The target is a diguanylate cyclase from Shewanella.

Target sequence: MFDIDNFKSINDRYGHHIGDLAIKAASKRTRRWLKKHDLVGRIGGEEFLIVLENTSKKEAYNIADRIRHGIETQVFQFDDVTVEFTISLGVAALNEHTTSLLGLMKQADDALYRAKFSGKNKVCLAA

Starting nanobody, numbered sequentially: QVQLVESGGGLVQAGASLRLSCAASGSTASGGVSQMGWYRQAPGKQRELVAAITTIFNLKNYADSVKGRFTISRDRAKNMVYLQMNSLKPEDTAVYYCNFQSLRRGKIYESWGQGTQVTVSS

All structures and binding effects described here are computed, not measured.

## Design 1: F57V/G106N/I108F

Binder F57, in CDR2, lies against target strand residues L39, V40, G41, L49 and V51. In CDR3, the G106 backbone hydrogen-bonds to target K106 and D109, while I108 touches target L102 and K106. Predicted binding is much weaker, and no reliable pose emerges. Valine may be too small for the hydrophobic strand patch, but the other changes could also contribute.

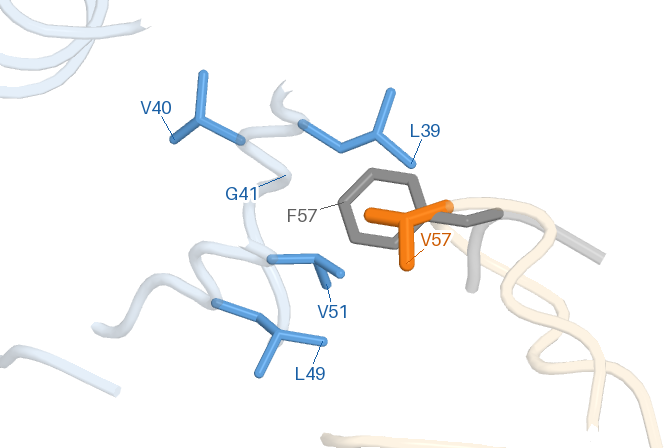
F57V beside target L39, V40, G41, L49 and V51, with the old side chain gray, the new one orange and target residues blue. Here and below, any dashes link polar atoms that lie close in one sampled model; only those that persist from model to model count as bonds in the text.

## Design 2: Q35K/L103T/G106E

Binder Q35, in CDR1, touches target L102. Binder L103 rests on the helix at L102, M105 and K106, beside the backbone bonds of binder G106. The calculation strongly disfavors this set and cannot place the binder confidently. Adding charge and polarity against a partly hydrophobic helix is a plausible cause.

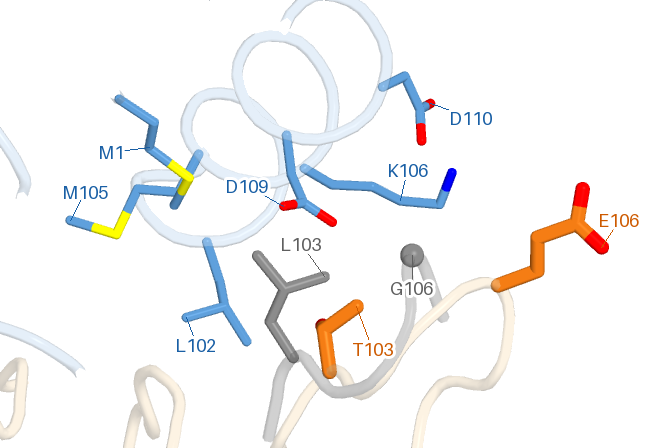
L103T/G106E laid onto the earlier pose, near target L102, M105, K106, D109 and D110.

## Design 3: L103Y

Binder L103, which contacts target L102, M105 and K106, now changes alone. Tyrosine is predicted to weaken binding. It keeps K106 and hydrogen-bonds to D109, but leaves L102 and M105. The polar bond apparently does not repay the lost hydrophobic packing.

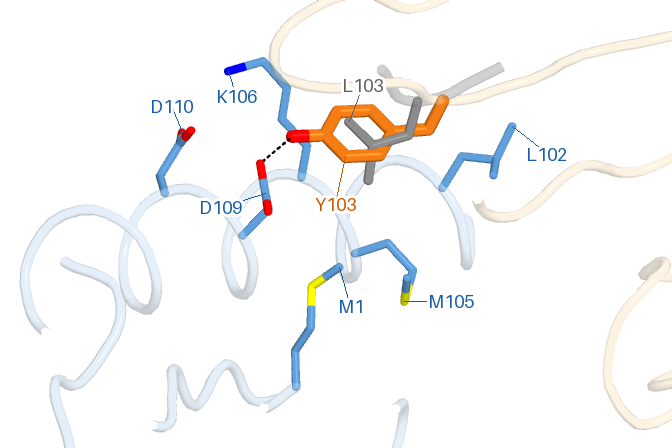
L103Y with target L102, M105, K106 and D109.

## Design 4: S102R/G106R/I108V

In CDR3, S102 only grazes target L102, G106 bonds through its backbone to target K106 and D109, and I108 contacts target L102 and K106. The combination is predicted to stabilize the complex and becomes the working design.

Binder R106 keeps the D109 bond and lays its side chain along target D109, D110 and Y113. R102 remains marginal, V108 retains only target K106, and binder T54 loosens from target L101. A long, positive side chain on an acidic stretch of helix is the likeliest gain, though it is not tested alone.

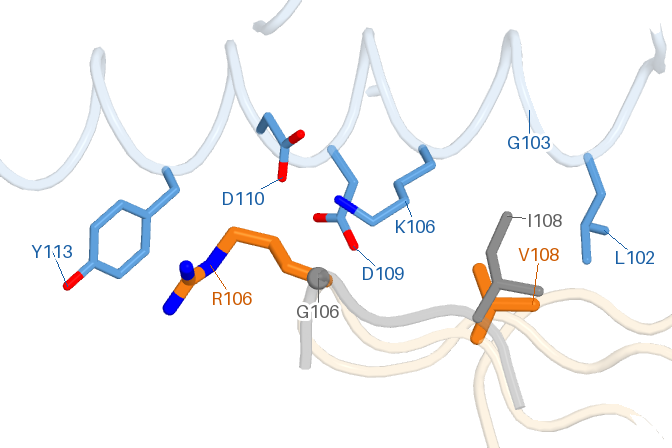
G106R/I108V near target L102, K106, D109, D110 and Y113.

## Design 5: T28I/G31D/K60P

Binder T28 and K60 have no steady target contact, and G31 brushes target I43 and G44. Predicted binding is weaker. The new residues engage no more than the old ones, and binder T54 regains target L101, so contacts do not explain the loss. Replacing glycine or introducing proline may strain the loops.

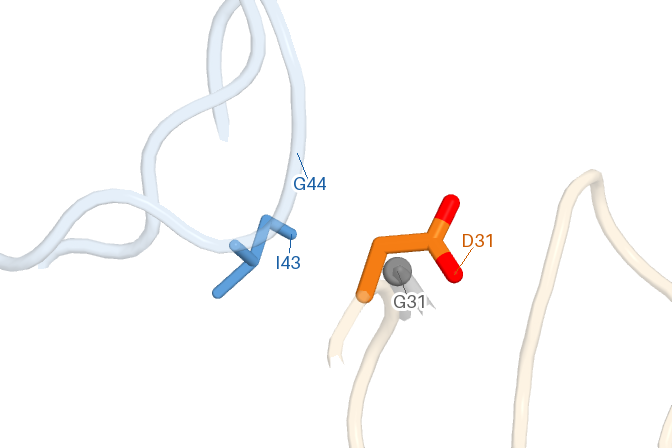
G31D next to target I43 and G44.

## Design 6: K107E

Binder K107, in CDR3, has no lasting contact with the target. Reversing its charge leaves predicted binding about the same, and the change is not kept. E107 is equally uninvolved, which probably explains the tolerance, although binder R105 now sits near the like-charged target K116.

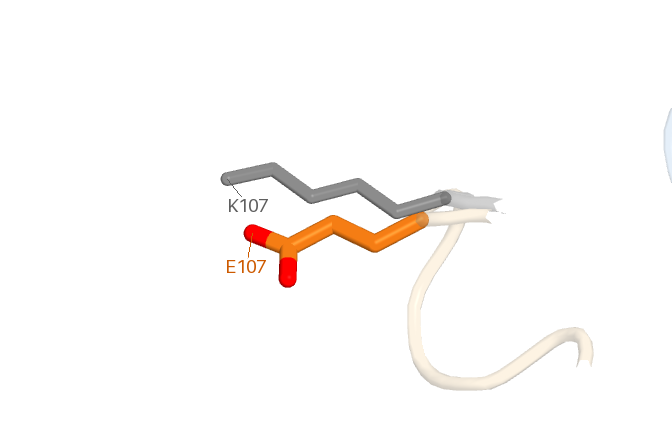
K107E, with no target residue close enough to draw.

## Design 7: T54V

Binder T54, in CDR2, lightly touches target L101 and M105. The calculation is essentially indifferent to valine, so threonine stays. V54 packs against both residues, as expected when a methyl replaces a hydroxyl, but this brings no evident benefit.

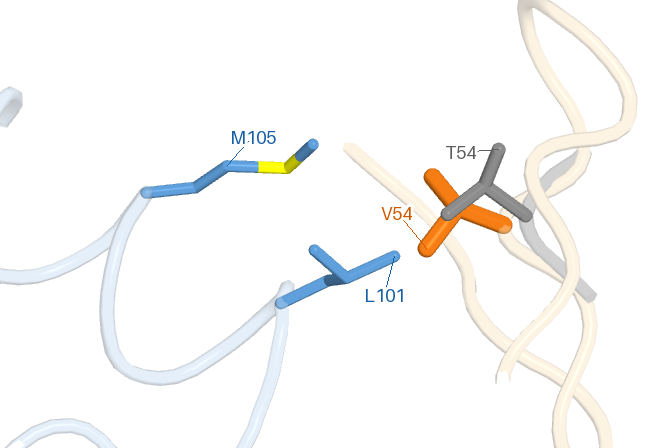
T54V facing target L101 and M105.

## Design 8: V33L/S34L/F57A

In CDR1, V33 sits against target I43, L102 and M105, and S34 skims L102. Binder F57 covers the strand patch. These changes are predicted to destabilize the complex severely, leaving no dependable pose. Alanine would expose most of the patch, and the leucines may crowd the interface.

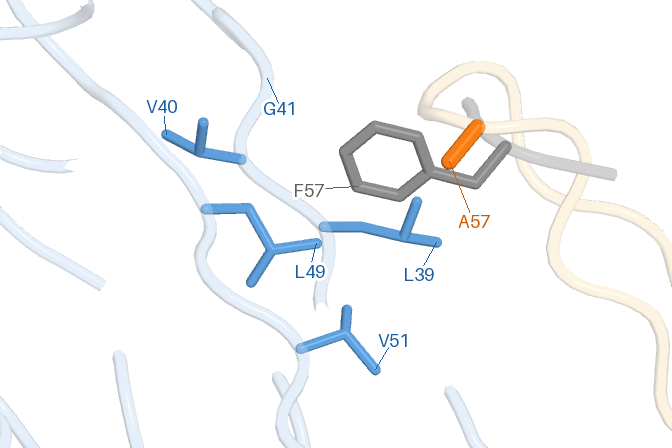
F57A at target L39, V40, G41, L49 and V51.

## Design 9: I56T/F57Y/R102Y

Binder I56 rests on target G41, next to F57 on the strand patch, while binder R102 hardly reaches target L102. Together the changes are strongly disfavored by the calculation.

Y57 keeps target L39 and G41 and hydrogen-bonds to the R42 backbone, but gives up V40, L49 and V51. T56 leaves G41, and binder Y102 stays peripheral. Even with a new bond from binder Q35 to the target L102 backbone, a more polar CDR2 seems to fit poorly.

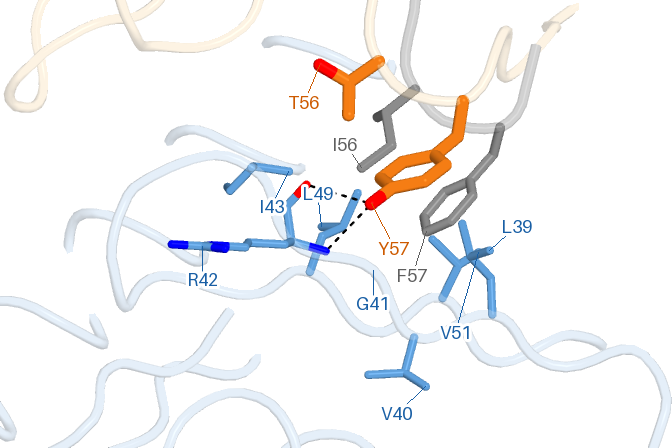
I56T/F57Y among target L39, G41, R42, L49 and V51.

## Design 10: Q35I

Binder Q35 holds a polar amide against target L102. Isoleucine is predicted to strengthen binding and joins the working design.

I35 contacts both target L101 and L102, suggesting that this leucine pair prefers a hydrophobic partner. Nearby contacts shift too: binder V33 and L103 release target L102, V108 picks it up, and R106 trades packing on target D110 for a salt bridge.

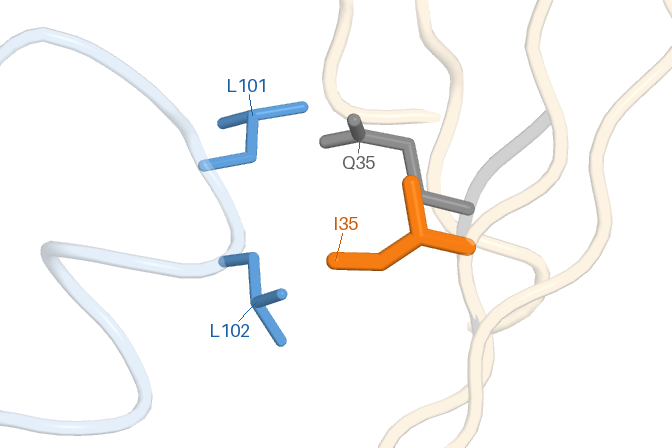
Q35I against target L101 and L102.

## Design 11: G31P/T55L/V108L

Binder G31 barely meets target I43 and G44, T55 has no steady partner, and V108 touches target L102. The calculation favors this set, and all three changes are carried forward.

P31 settles on target G44, L108 keeps L102, and L55 remains out of contact. Binder L103 also reaches target D109, and R104 forms a salt bridge with target E47. Proline may steady CDR1 while leucine repositions CDR3, but their contributions cannot be separated.

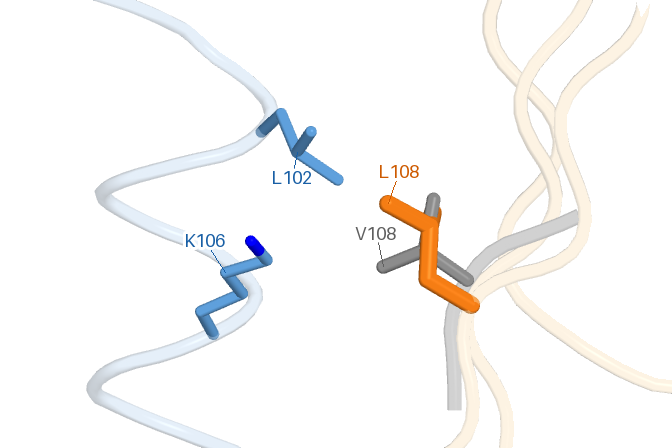
V108L near target L102 and K106.

## Design 12: I35D/R104K/R106T

Binder I35 spans target L101 and L102, R104 pairs with target E47, and R106 bonds to the target's D109 through its own backbone while lying on Y113. Predicted binding becomes far weaker.

D35 loses target L101 and puts a charge beside L102. K104 makes no steady contact despite its positive charge, whereas T106 keeps D109 and Y113. Binder P31 also leaves target G44, and R105 stops packing on E47. The aspartate and the missing salt bridge are the likeliest causes.

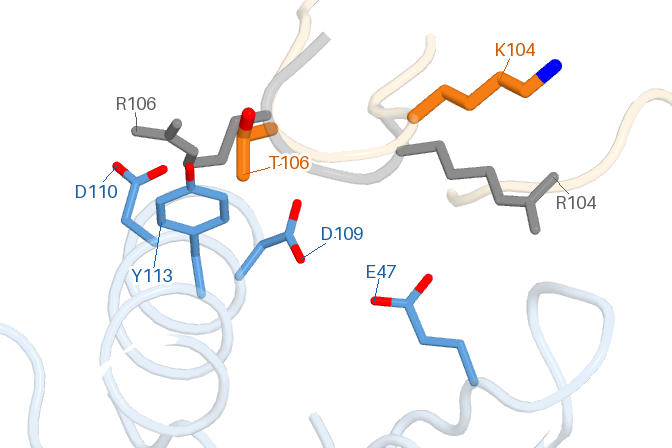
R104K/R106T near target E47, D109, D110 and Y113.

## Design 13: I35Q/R104Y/R106G

Binder I35, on the leucine pair, and R106, on target D109 and Y113, revert to their starting residues. R104, the partner of target E47, becomes tyrosine. The complex is predicted to be greatly destabilized.

Q35 loses target L101, Y104 only brushes E47, and G106 keeps the D109 bond but not Y113. Binder P31, L103 and R105 lose contacts as well. The backbone bond evidently cannot compensate for these losses.

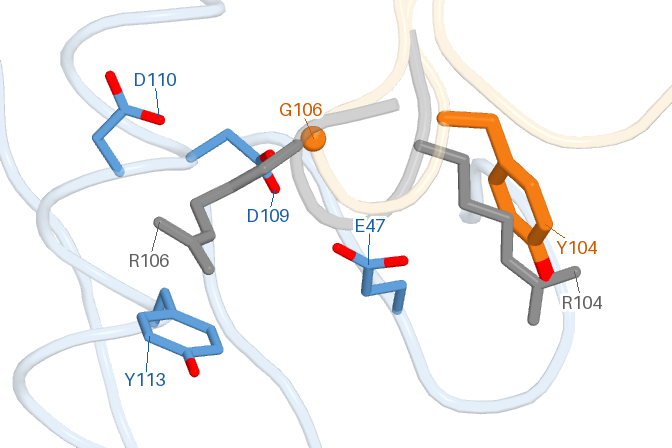
R104Y/R106G with target E47, D109, D110 and Y113.

## Design 14: F57N/N61E/R104V

Binder F57 fills the strand patch, N61 in CDR2 touches target L101, and R104 bridges to target E47. This combination is predicted to weaken binding sharply.

N57 retains only target L39, and V104 has no salt bridge. E61 gains target S100 and a hydrogen bond to the L101 backbone, probably too little to offset the lost aromatic packing and charge pairing.

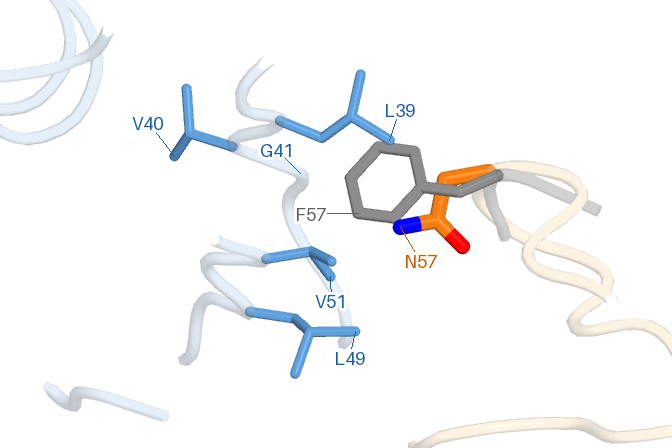
F57N beside target L39, V40, G41, L49 and V51.

## Design 15: Q101F

Binder Q101, in CDR3, contacts target L102. With phenylalanine, predicted binding hardly changes, and the working design stands. F101 touches the same leucine, binder L108 loses it, and binder L59 gains target L101. The ring may simply redistribute the packing.

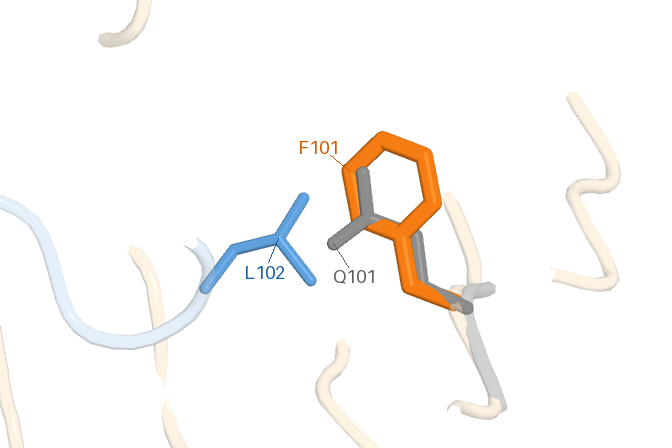
Q101F against target L102.

## Design 16: N61Y

Binder N61 lies against target L101. Tyrosine is neither favored nor disfavored by the calculation and is not kept. Y61 retains L101, packs against target loop residue T99 and hydrogen-bonds to its backbone. Why these additions bring no gain is unclear.

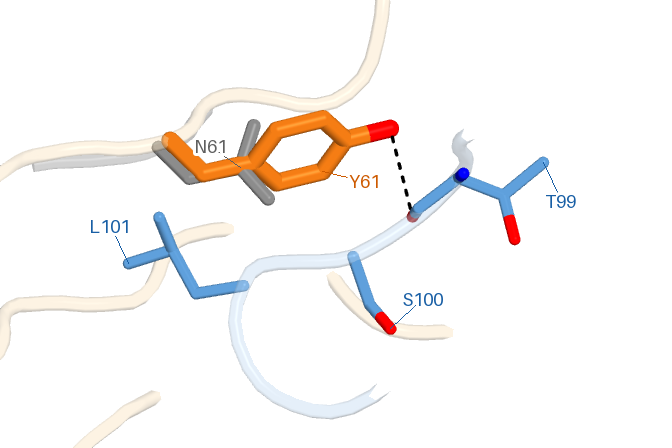
N61Y near target T99, S100 and L101.

## What the target wants

The best overall is design 11, which carries G31P/Q35I/T55L/S102R/G106R/I108L relative to the start. Its predicted binding is far stronger than that of the starting nanobody, and its interface is modelled with confidence.

Final sequence: QVQLVESGGGLVQAGASLRLSCAASGSTASPGVSIMGWYRQAPGKQRELVAAITLIFNLKNYADSVKGRFTISRDRAKNMVYLQMNSLKPEDTAVYYCNFQRLRRRKLYESWGQGTQVTVSS

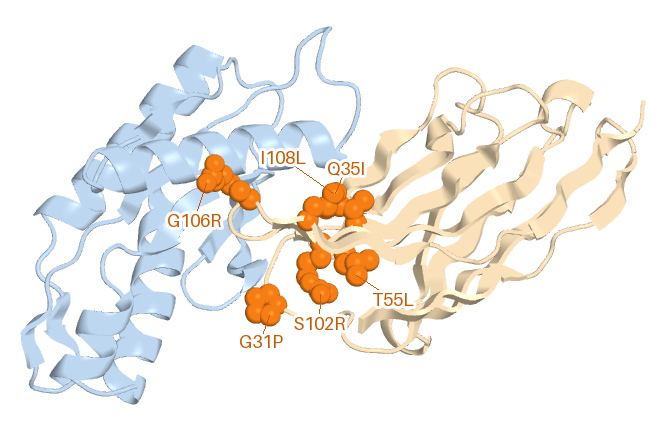
The final complex, with the target pale blue, the binder pale orange and side chains that differ from the start as orange spheres.

The predictions favor hydrophobic coverage of two surfaces. On the strands, binder F57 spans target L39, V40, G41, L49 and V51, flanked by I56 and L59. Every design replacing F57 fares much worse, though always with other changes present. On the helix, target L101, L102 and M105 suit aliphatic side chains at binder 33, 35, 103 and 108, with the clearest evidence for I35 over glutamine and L103 over tyrosine. Binder P31 rests on target G44, and G32 makes a backbone hydrogen bond with I43.

The acidic surface appears to favor arginines in CDR3. Binder R104 pairs with target E47, and R105, never varied, pairs with D3, E46 and E47. Binder R106 lies on target Y113, and the backbones of R105 and R106 both bond to D109.

The calculations argue against small or polar residues at binder 57, charge at 35, and replacing R104, even with lysine, although these lessons come from combined changes. Trading hydrophobic packing for a hydrogen bond is disfavored, and the single changes tried at binder 54, 61, 101 and 107 offer no predicted gain.